Engineer: The target is ubiquitin-conjugating enzyme E2 C. Its site is a methionine-rich helix face, together with a neighbouring strand and loops.

The target sequence is: MASQNRDPVAASVAAARKGAEPSGGAARGPVGKRLQQELMTLMMSGDKGISAFPESDNLFKWVGTIHGAAGTVSAGLGEVYEDLRYKLSLEFPSGYPYNAPTVKFLTPCYHPNVDTQGNICLDILKDKWSALYDVRTILLSIQSLLGEPNIDSPLNTHAAELWKNPTAFKKYLQETYSKQVSSQDP

The starting design, a 94-residue minibinder, is: SARRVRERAEEIAVEGEGMSGADAIRALQRLYREMPRRVRDALERHRFGAATLLLLRYDDPDDYGEEEARESFRTFAVLLIRNLQAVEEEAAAQ

Predicted complex (target, then binder):
């Protein structure tokens, strides 16, 4: 890991010997090219309520942002996550897109399928992953998961039980979000 | 100034249609390297601008077929011009 941030002298010597081994060298392989194309598509598309950008000069590690979707009028209540904002980390393996990225919540998220470490239980991130999926699909799927949890196999049993009472869920969610997110993300 | 850089980017967008896709991308990469530091810094103050410059800095035109390079060139040109226009508008509002 110390060699990821090469000093100018070391980088110049390495370039002379290898030709193309800068700190962003992985960005030039086929996975990096795919991720560059995905980033350009996201920047041109303008999808509302989702965005993602590389965290630094590392194209293989992004920070995504999702906003809770507006609720349906048929439910009589807005969606419980409406107006809440969440950051996620996305880490892309060398086998992407044939291997799923690792996606975790960075913003604490009280949800039946999210644990206290930010791990997400979602089938498209695991056994239902497809090489046809991309960052946009992942973010939209997680946004949808917020309003439609899988309560039969939860990572957070307290949240899964409380989900059965939407008014109580929303109240508890808003209280915990205010405490946890206000202290982390000014 | 950001206006002069944007005008140059717009010229490259037109001229690039007469180049190979790879050479058109290289023309935008040259503009990135030659633009004044103040303009580059202004672009980088916004995540959208910083991401555009990251993509342009690391793109290798030799990794593309011609049609793909064409698409990338047009996308880079749009993104760069849009971000430069936003920088100009911020400066005018101060």
């Amino acid at each position: 890991m110390a060699s990821q941030n090469r000093d100018p002298v070391a980088a110049s010597v390495a370039a002379a010997r290898k030709g193309a081994e800068p700190s962003g060298g992985a960005a030039r392989g086929p996975v990096g090219k795919r991720l560059q194309q995905e980033l350009m598509t996201l920047m041109m598309s303008g999808d509302k309520g989702i965005s993602a950008f590389p965290e630094s000069d590392n194209l293989f590690k992004w920070v995504g942002t999702i906003h809770g979707a507006a609720g349906t009028v048929s439910a009589g209540l807005g969606e419980v996550y409406e107006d809440l904002r969440y950051k996620l980390s996305l880490e892309f393996p060398s086998g992407y897109p044939y291997n799923a990225p690792t996606v975790k919540f960075l913003t604490p998220c009280y949800h039946p399928n999210v644990d206290t470490q930010g791990n997400i239980c979602l089938d498209i991130l695991k056994d239902k992953w497809s090489a046809l999926y991309d960052v946009r699909t992942i973010l939209l799927s997680i946004q949808s998961l917020l309003g439609e949890p899988n309560i039969d196999s939860p990572l957070n049993t307290h949240a899964a039980e409380l989900w059965k009472n939407p008014t109580a869920f929303k109240k508890y969610l808003q209280e915990t979000y205010s405490k946890q997110v206000s202290s982390q993300d000014p | 100034s950001a206006r002069r850089v944007r005008e140059r980017a717009e010229e490259i967008a037109v001229e690039g249609e007469g180049m190979s896709g790879a050479d058109a991308i290289r023309a935008l990469q040259r503009l990135y390297r030659e633009m004044p530091r103040r303009v580059r810094d202004a672009l980088e103050r916004h995540r959208f601008g910083a991401a555009t410059l990251l993509l342009l800095r690391y793109d290798d035109p030799d990794d593309y077929g011609e049609e793909e390079a064409r698409e990338s060139f047009r996308t880079f040109a749009v993104l760069l011009i849009r971000n430069l226009q936003a920088v100009e508008e911020e400066a005018a509002a101060q």

How do the two meet?

Analyst: Binder helices 4 and 5 cover the target's nonpolar L39, M40, M43, M44 and F53, with salt bridges to target K33 and D57 at the rim. Every structure and binding change here comes from a prediction model's view of each variant's interface, not from measurement.

Engineer: Each mutant edits the best binder so far, the incumbent, and is compared with it. First is F48E+S72T. Binder F48, in helix 4, rests on target M43 and F53, while S72, in helix 5, only grazes target M40. What happens?

Analyst: Predicted affinity rises, and both edits are kept. E48 still lies against M43 and F53, T72 packs against M40, and binder R82 gains a hydrogen bond to the M43 backbone. Threonine's extra methyl may improve the fit, but the two edits' effects can't be separated.

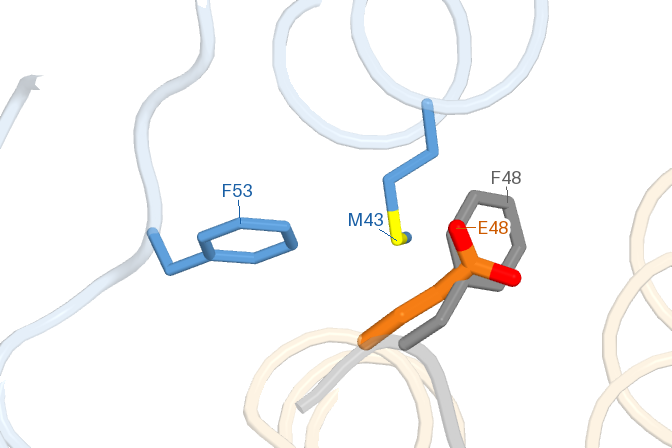
F48E beside target M43 and F53, with the old side chain gray, the new one orange and target residues blue. These views use one predicted model apiece and draw its polar contacts as dashes; a bond that most other predictions lack is treated as absent in the text.

Engineer: What about E48R, reversing the charge that now sits against target M43 and F53?

Analyst: It is predicted to be harmful, so E48 stays. R48 keeps that packing and hydrogen-bonds to the M43 backbone, while binder R82 loses its bond there. The arginines may compete for one spot, and a new salt bridge from binder D60 to target R28 apparently doesn't compensate.

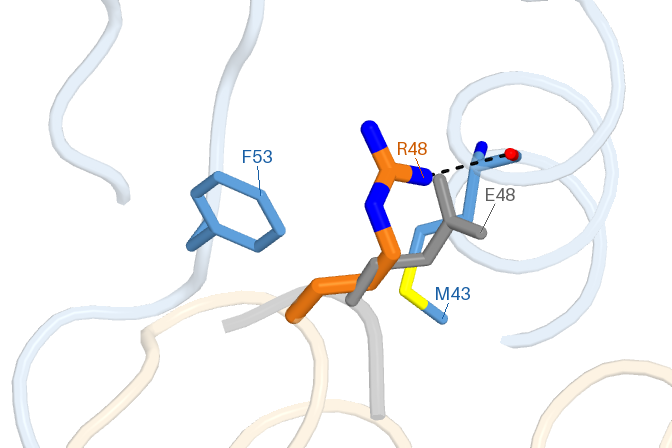
E48R with target M43 and F53.

Engineer: T52F+Y64W enlarges two side chains. T52, in helix 4, just brushes target M43, and Y64, in the loop between helices 4 and 5, leans on target K33.

Analyst: Predicted affinity falls sharply, and there is no reliable pose to read contacts from. Phenylalanine may be too large for the space beside M43, though the tryptophan could contribute.

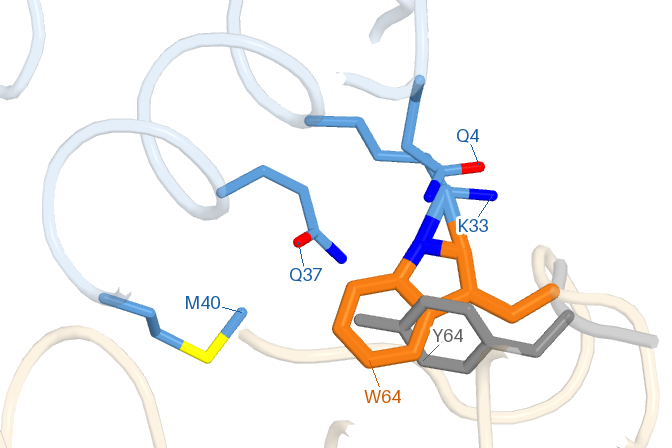
Y64W near target K33, Q37 and M40.

Engineer: And A51Y+D60Q? Binder A51, in helix 4, nestles among target L39, M43 and F53, while D60, in the loop, hardly reaches target K33.

Analyst: That pair is predicted to be very harmful, and the binder can't be placed with confidence. An alanine so closely surrounded probably leaves no room for a tyrosine ring, although this mutant doesn't isolate that edit.

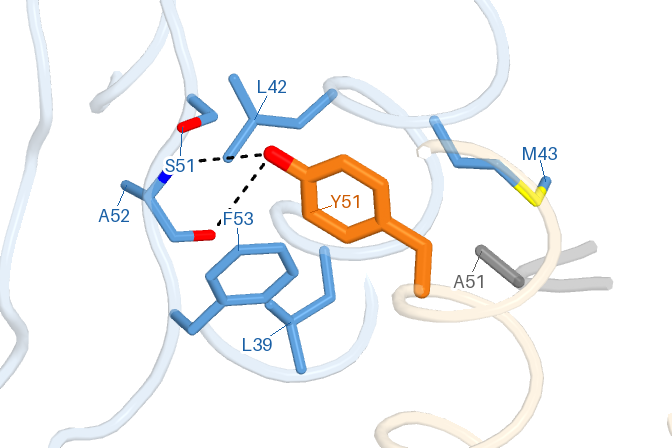
A51Y among target L39, L42, M43 and F53.

Engineer: L55Q changes a single helix 4 residue, the leucine lying against target Q36, L39 and M40. How does it fare?

Analyst: Predicted affinity falls steeply, with no dependable pose. Glutamine is close to leucine in size, so the likely problem is polarity: burying an amide among nonpolar side chains costs it its hydrogen bonds to water.

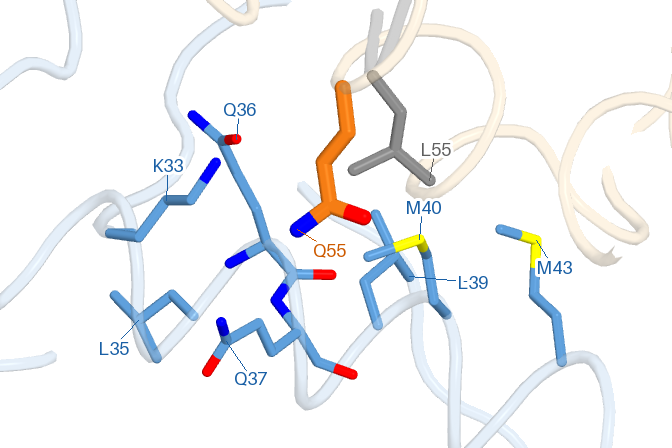
L55Q laid onto the incumbent's pose, near target Q36, L39 and M40.

Engineer: A51I+Y64E replaces the alanine facing target L39, M43 and F53, along with the tyrosine on target K33.

Analyst: The mutant is predicted to be strongly harmful, and its placement is uncertain. Isoleucine suits a nonpolar patch chemically, so if position 51 is responsible, its branched bulk is the probable cause.

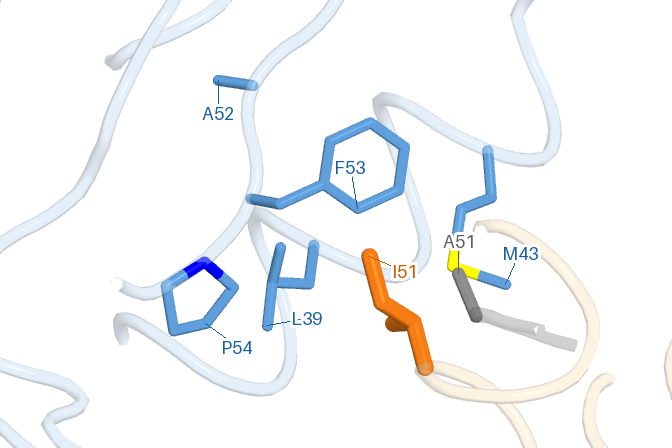
A51I beside target L39, M43 and F53.

Engineer: What does E48N+F76V do? E48 touches target M43 and F53, and F76, in helix 5, covers target M40.

Analyst: Predicted affinity falls a long way, leaving no trustworthy pose. Valine may leave a gap over M40, and both new residues are relatively poor helix formers. Either edit could be to blame.

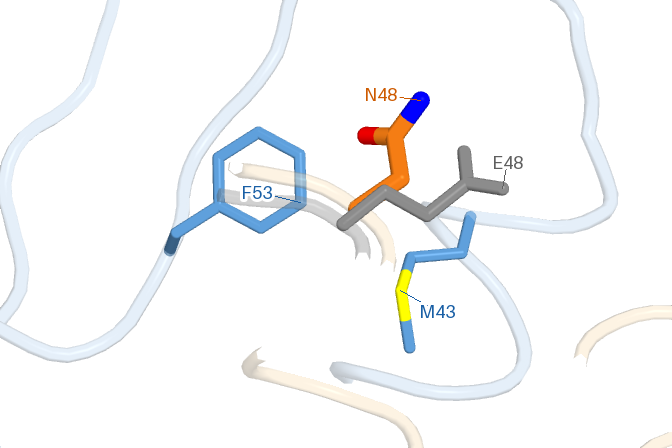
E48N laid onto the incumbent's pose, with target M43 and F53.

Engineer: D59I puts a hydrocarbon side chain in the binder's loop, where the incumbent's aspartate forms a salt bridge with target K33.

Analyst: Predicted affinity rises greatly, and D59I joins F48E+S72T in the incumbent. I59 gives up the salt bridge and packs against target Q36. An exposed ion pair often earns little, because both partners are already well solvated, so nonpolar packing against the target helix may be worth more here.

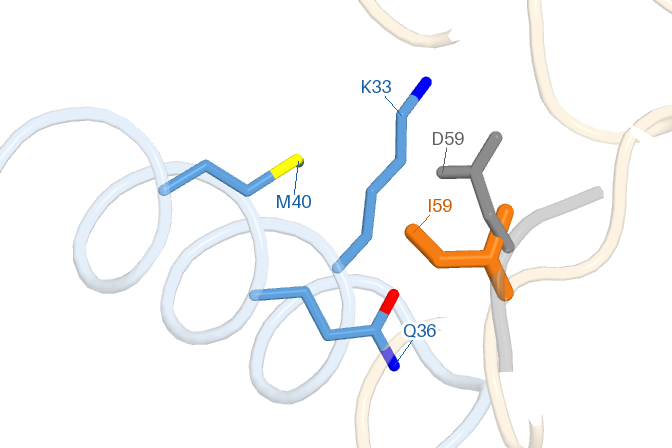
D59I with target K33, Q36 and M40.

Engineer: R57N+R82M swaps two arginines. Binder R57, in helix 4, has a salt bridge to target D57 and a backbone hydrogen bond to target R28. Binder R82, in helix 5, bonds to the target's M43 backbone.

Analyst: Together they are predicted to be very harmful. The binder shifts, N57 only skims target A16, and M82 finds no lasting partner. The arginines plausibly fasten separate edges of the interface, though their individual shares are unclear.

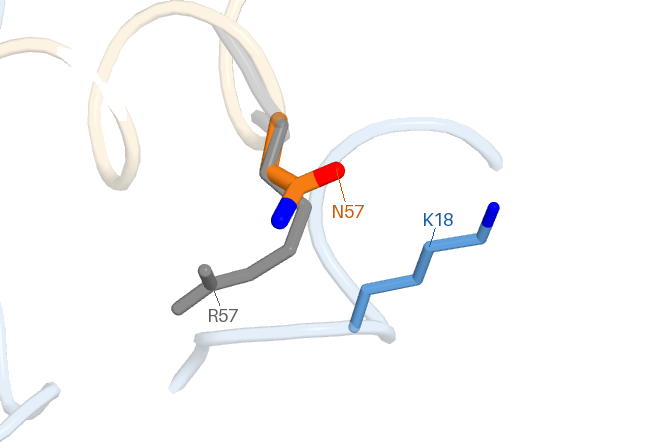
R57N near target K18, with the old binder laid onto the new pose.

Engineer: How about R47Q+R82D? R47, in helix 4, lies on target F53, and R82 has that bond to target M43.

Analyst: Here predicted affinity falls. Q47 still meets F53, but D82 makes no stable contact. Aspartate is short and can't donate a hydrogen bond to a backbone carbonyl, which makes position 82 the likelier cause.

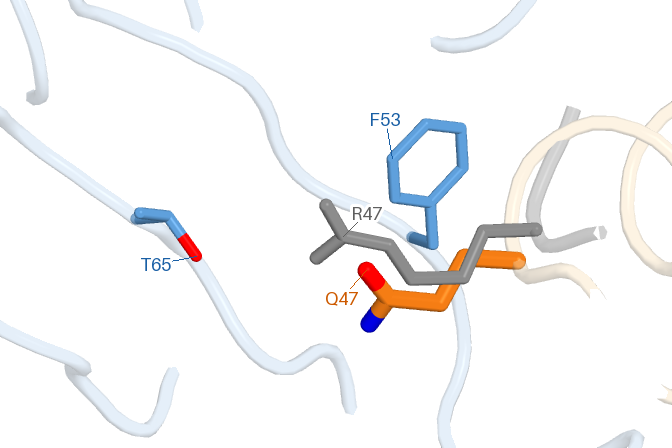
R47Q with target F53 and T65.

Engineer: Y58A removes a ring from helix 4 that lightly touches target R28 and Q36.

Analyst: It is predicted to be harmless but brings no gain, so the incumbent stands. A58 keeps only a faint contact with Q36, and the ring seems to contribute little.

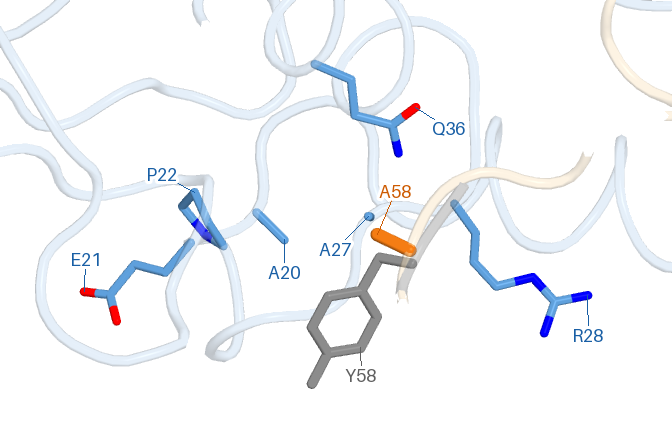
Y58A near target A27, R28 and Q36.

Engineer: R47P+R82E again edits the binder's contact with target F53 and its bond to the target's M43 backbone. What follows?

Analyst: This combination is predicted to be harmful. P47 stays on F53, while E82 has no steady partner. Around target K33, binder Y64 loses its packing, E68 loses its salt bridge, and D63 trades a backbone hydrogen bond for a salt bridge. Losing R82 may again matter, but the rearrangement clouds that reading.

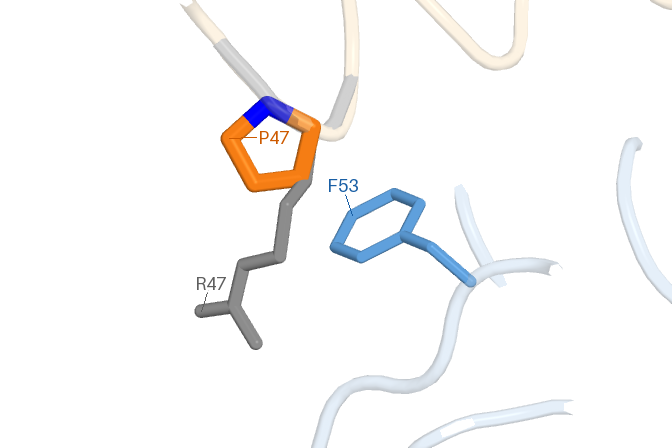
R47P beside target F53, with the old binder laid onto the new pose.

Engineer: And R47P+Y58Q? The incumbent still has R47 on target F53, and Y58 glancing off target R28 and Q36.

Analyst: The pair is predicted to be helpful and becomes part of the incumbent. P47 holds the F53 contact, Q58 packs against target A27 and hydrogen-bonds to Q36, and binder D60 gains a salt bridge to R28. Glutamine may suit this polar rim, and proline is often comfortable near the start of a helix, but neither edit is tested alone.

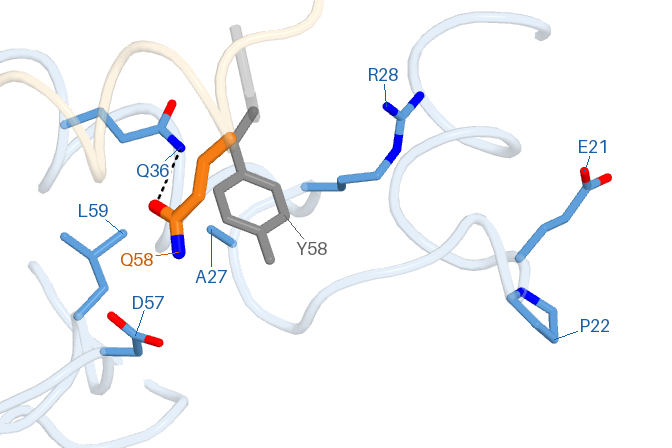
Y58Q among target A27, R28 and Q36.

Engineer: D60E+Y64N alters the loop. D60 now packs and pairs with target R28, while Y64 leans on target K33 and hydrogen-bonds to target Q37.

Analyst: Predicted affinity is about level, and the edits aren't kept. E60 scarcely reaches R28, and N64 has no consistent contact. Binder D63 and E68 lose their bonds to K33, and T72 leaves target M40. The contacts don't explain why so much loss costs so little.

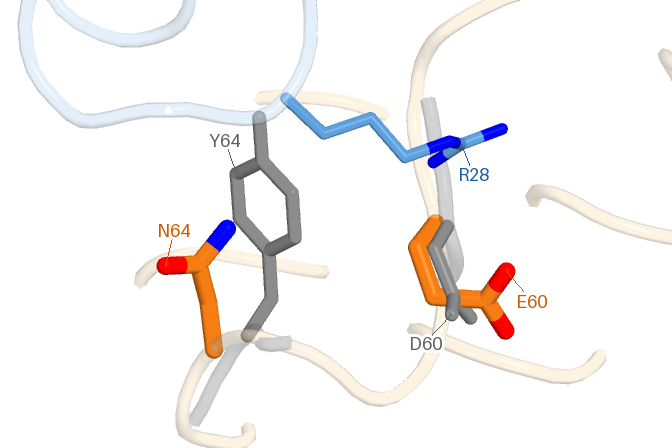
D60E+Y64N with target R28, the old binder laid onto the new pose.

Engineer: What of R38E+Y64E? Binder R38, in helix 3, has no regular contact with the target, and Y64 meets target K33 and Q37.

Analyst: These edits are predicted to be harmless, and the incumbent is unchanged. E38 also finds no partner, E64 just brushes K33, and binder D60 loses its salt bridge to target R28. The tyrosine looks dispensable, which points to A51I as the trouble in A51I+Y64E, though the incumbent has changed since.

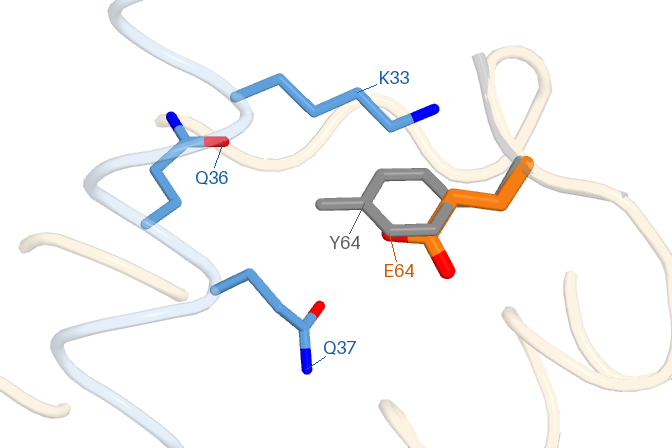
Y64E near target K33, Q36 and Q37.

Engineer: A51E+D60E introduces two glutamates, one for the alanine against target L39, M43 and F53, and one for the aspartate paired with target R28.

Analyst: Predicted affinity falls heavily, and no convincing pose emerges. D60E is tolerated alongside Y64N, so A51E is the probable cause, forcing both bulk and charge into a tight nonpolar spot.

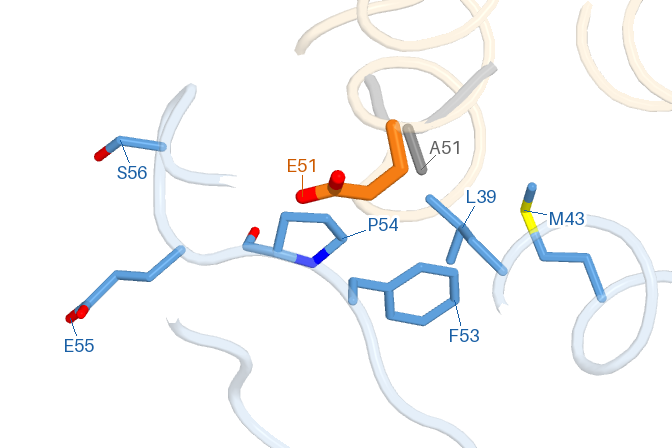
A51E laid onto the incumbent's pose, among target L39, M43 and F53.

Engineer: L55F keeps position 55 nonpolar but enlarges it. In the incumbent, the leucine touches target Q36 and L39.

Analyst: It is predicted to be very harmful. F55 keeps those contacts and reaches target A27, L35, P54, L59 and W62, while binder Y64 gains a hydrogen bond to Q36. However, binder A51 parts from target L39 and M43, and T72 from target M40. The ring seems to act as a wedge, gaining its own contacts at its neighbours' expense.

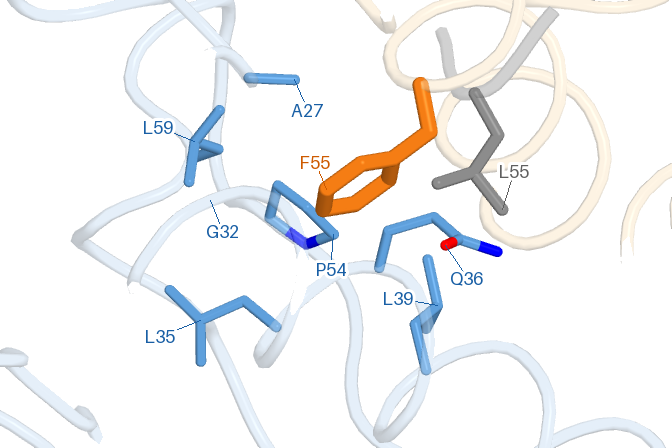
L55F among target L35, Q36, L39, P54 and L59.

Engineer: Which design comes out best overall?

Analyst: The one carrying R47P+F48E+Y58Q+D59I+S72T. Its predicted affinity is far above the start's, and its interface is modelled with confidence.

Its sequence is: SARRVRERAEEIAVEGEGMSGADAIRALQRLYREMPRRVRDALERHPEGAATLLLLRQIDPDDYGEEEARETFRTFAVLLIRNLQAVEEEAAAQ

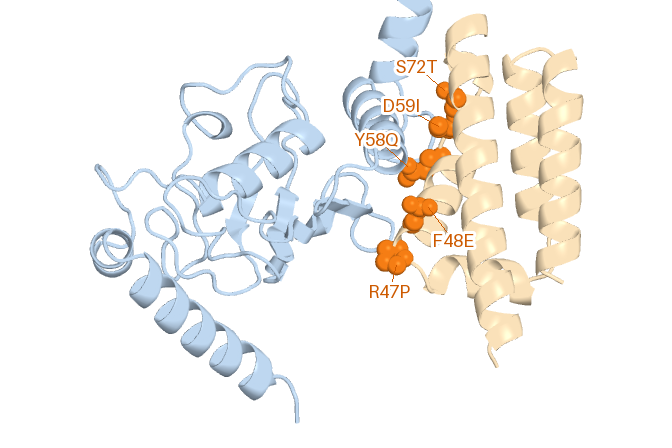
The final complex, with the target pale blue, the binder pale orange and side chains that differ from the start as orange spheres.

Engineer: So what does this target want from a binder?

Analyst: The predictions favor a closely fitted nonpolar centre. On binder helix 4, that means tiny A51 against target L39, M43 and F53, and medium-sized L55 against target Q36 and L39, with P47 and E48 over F53. On helix 5, T72, T75, F76, V78 and L79 cover target M40, M43 and M44.

Toward the rim, they favor nonpolar I59 over aspartate, the clearest single gain. Paired edits also support binder R57 for its salt bridge to target D57, R82 as a donor to the target's M43 backbone, and Q58 as a partner for target Q36. Binder positions 38, 60 and 64 appear more forgiving.

They disfavor bulk or charge at binder position 51, a polar or aromatic residue at 55, and losing the arginine at 82. With less certainty, they also argue against enlarging 52, shrinking 76, or placing asparagine at 48, where arginine on its own is predicted to be harmful.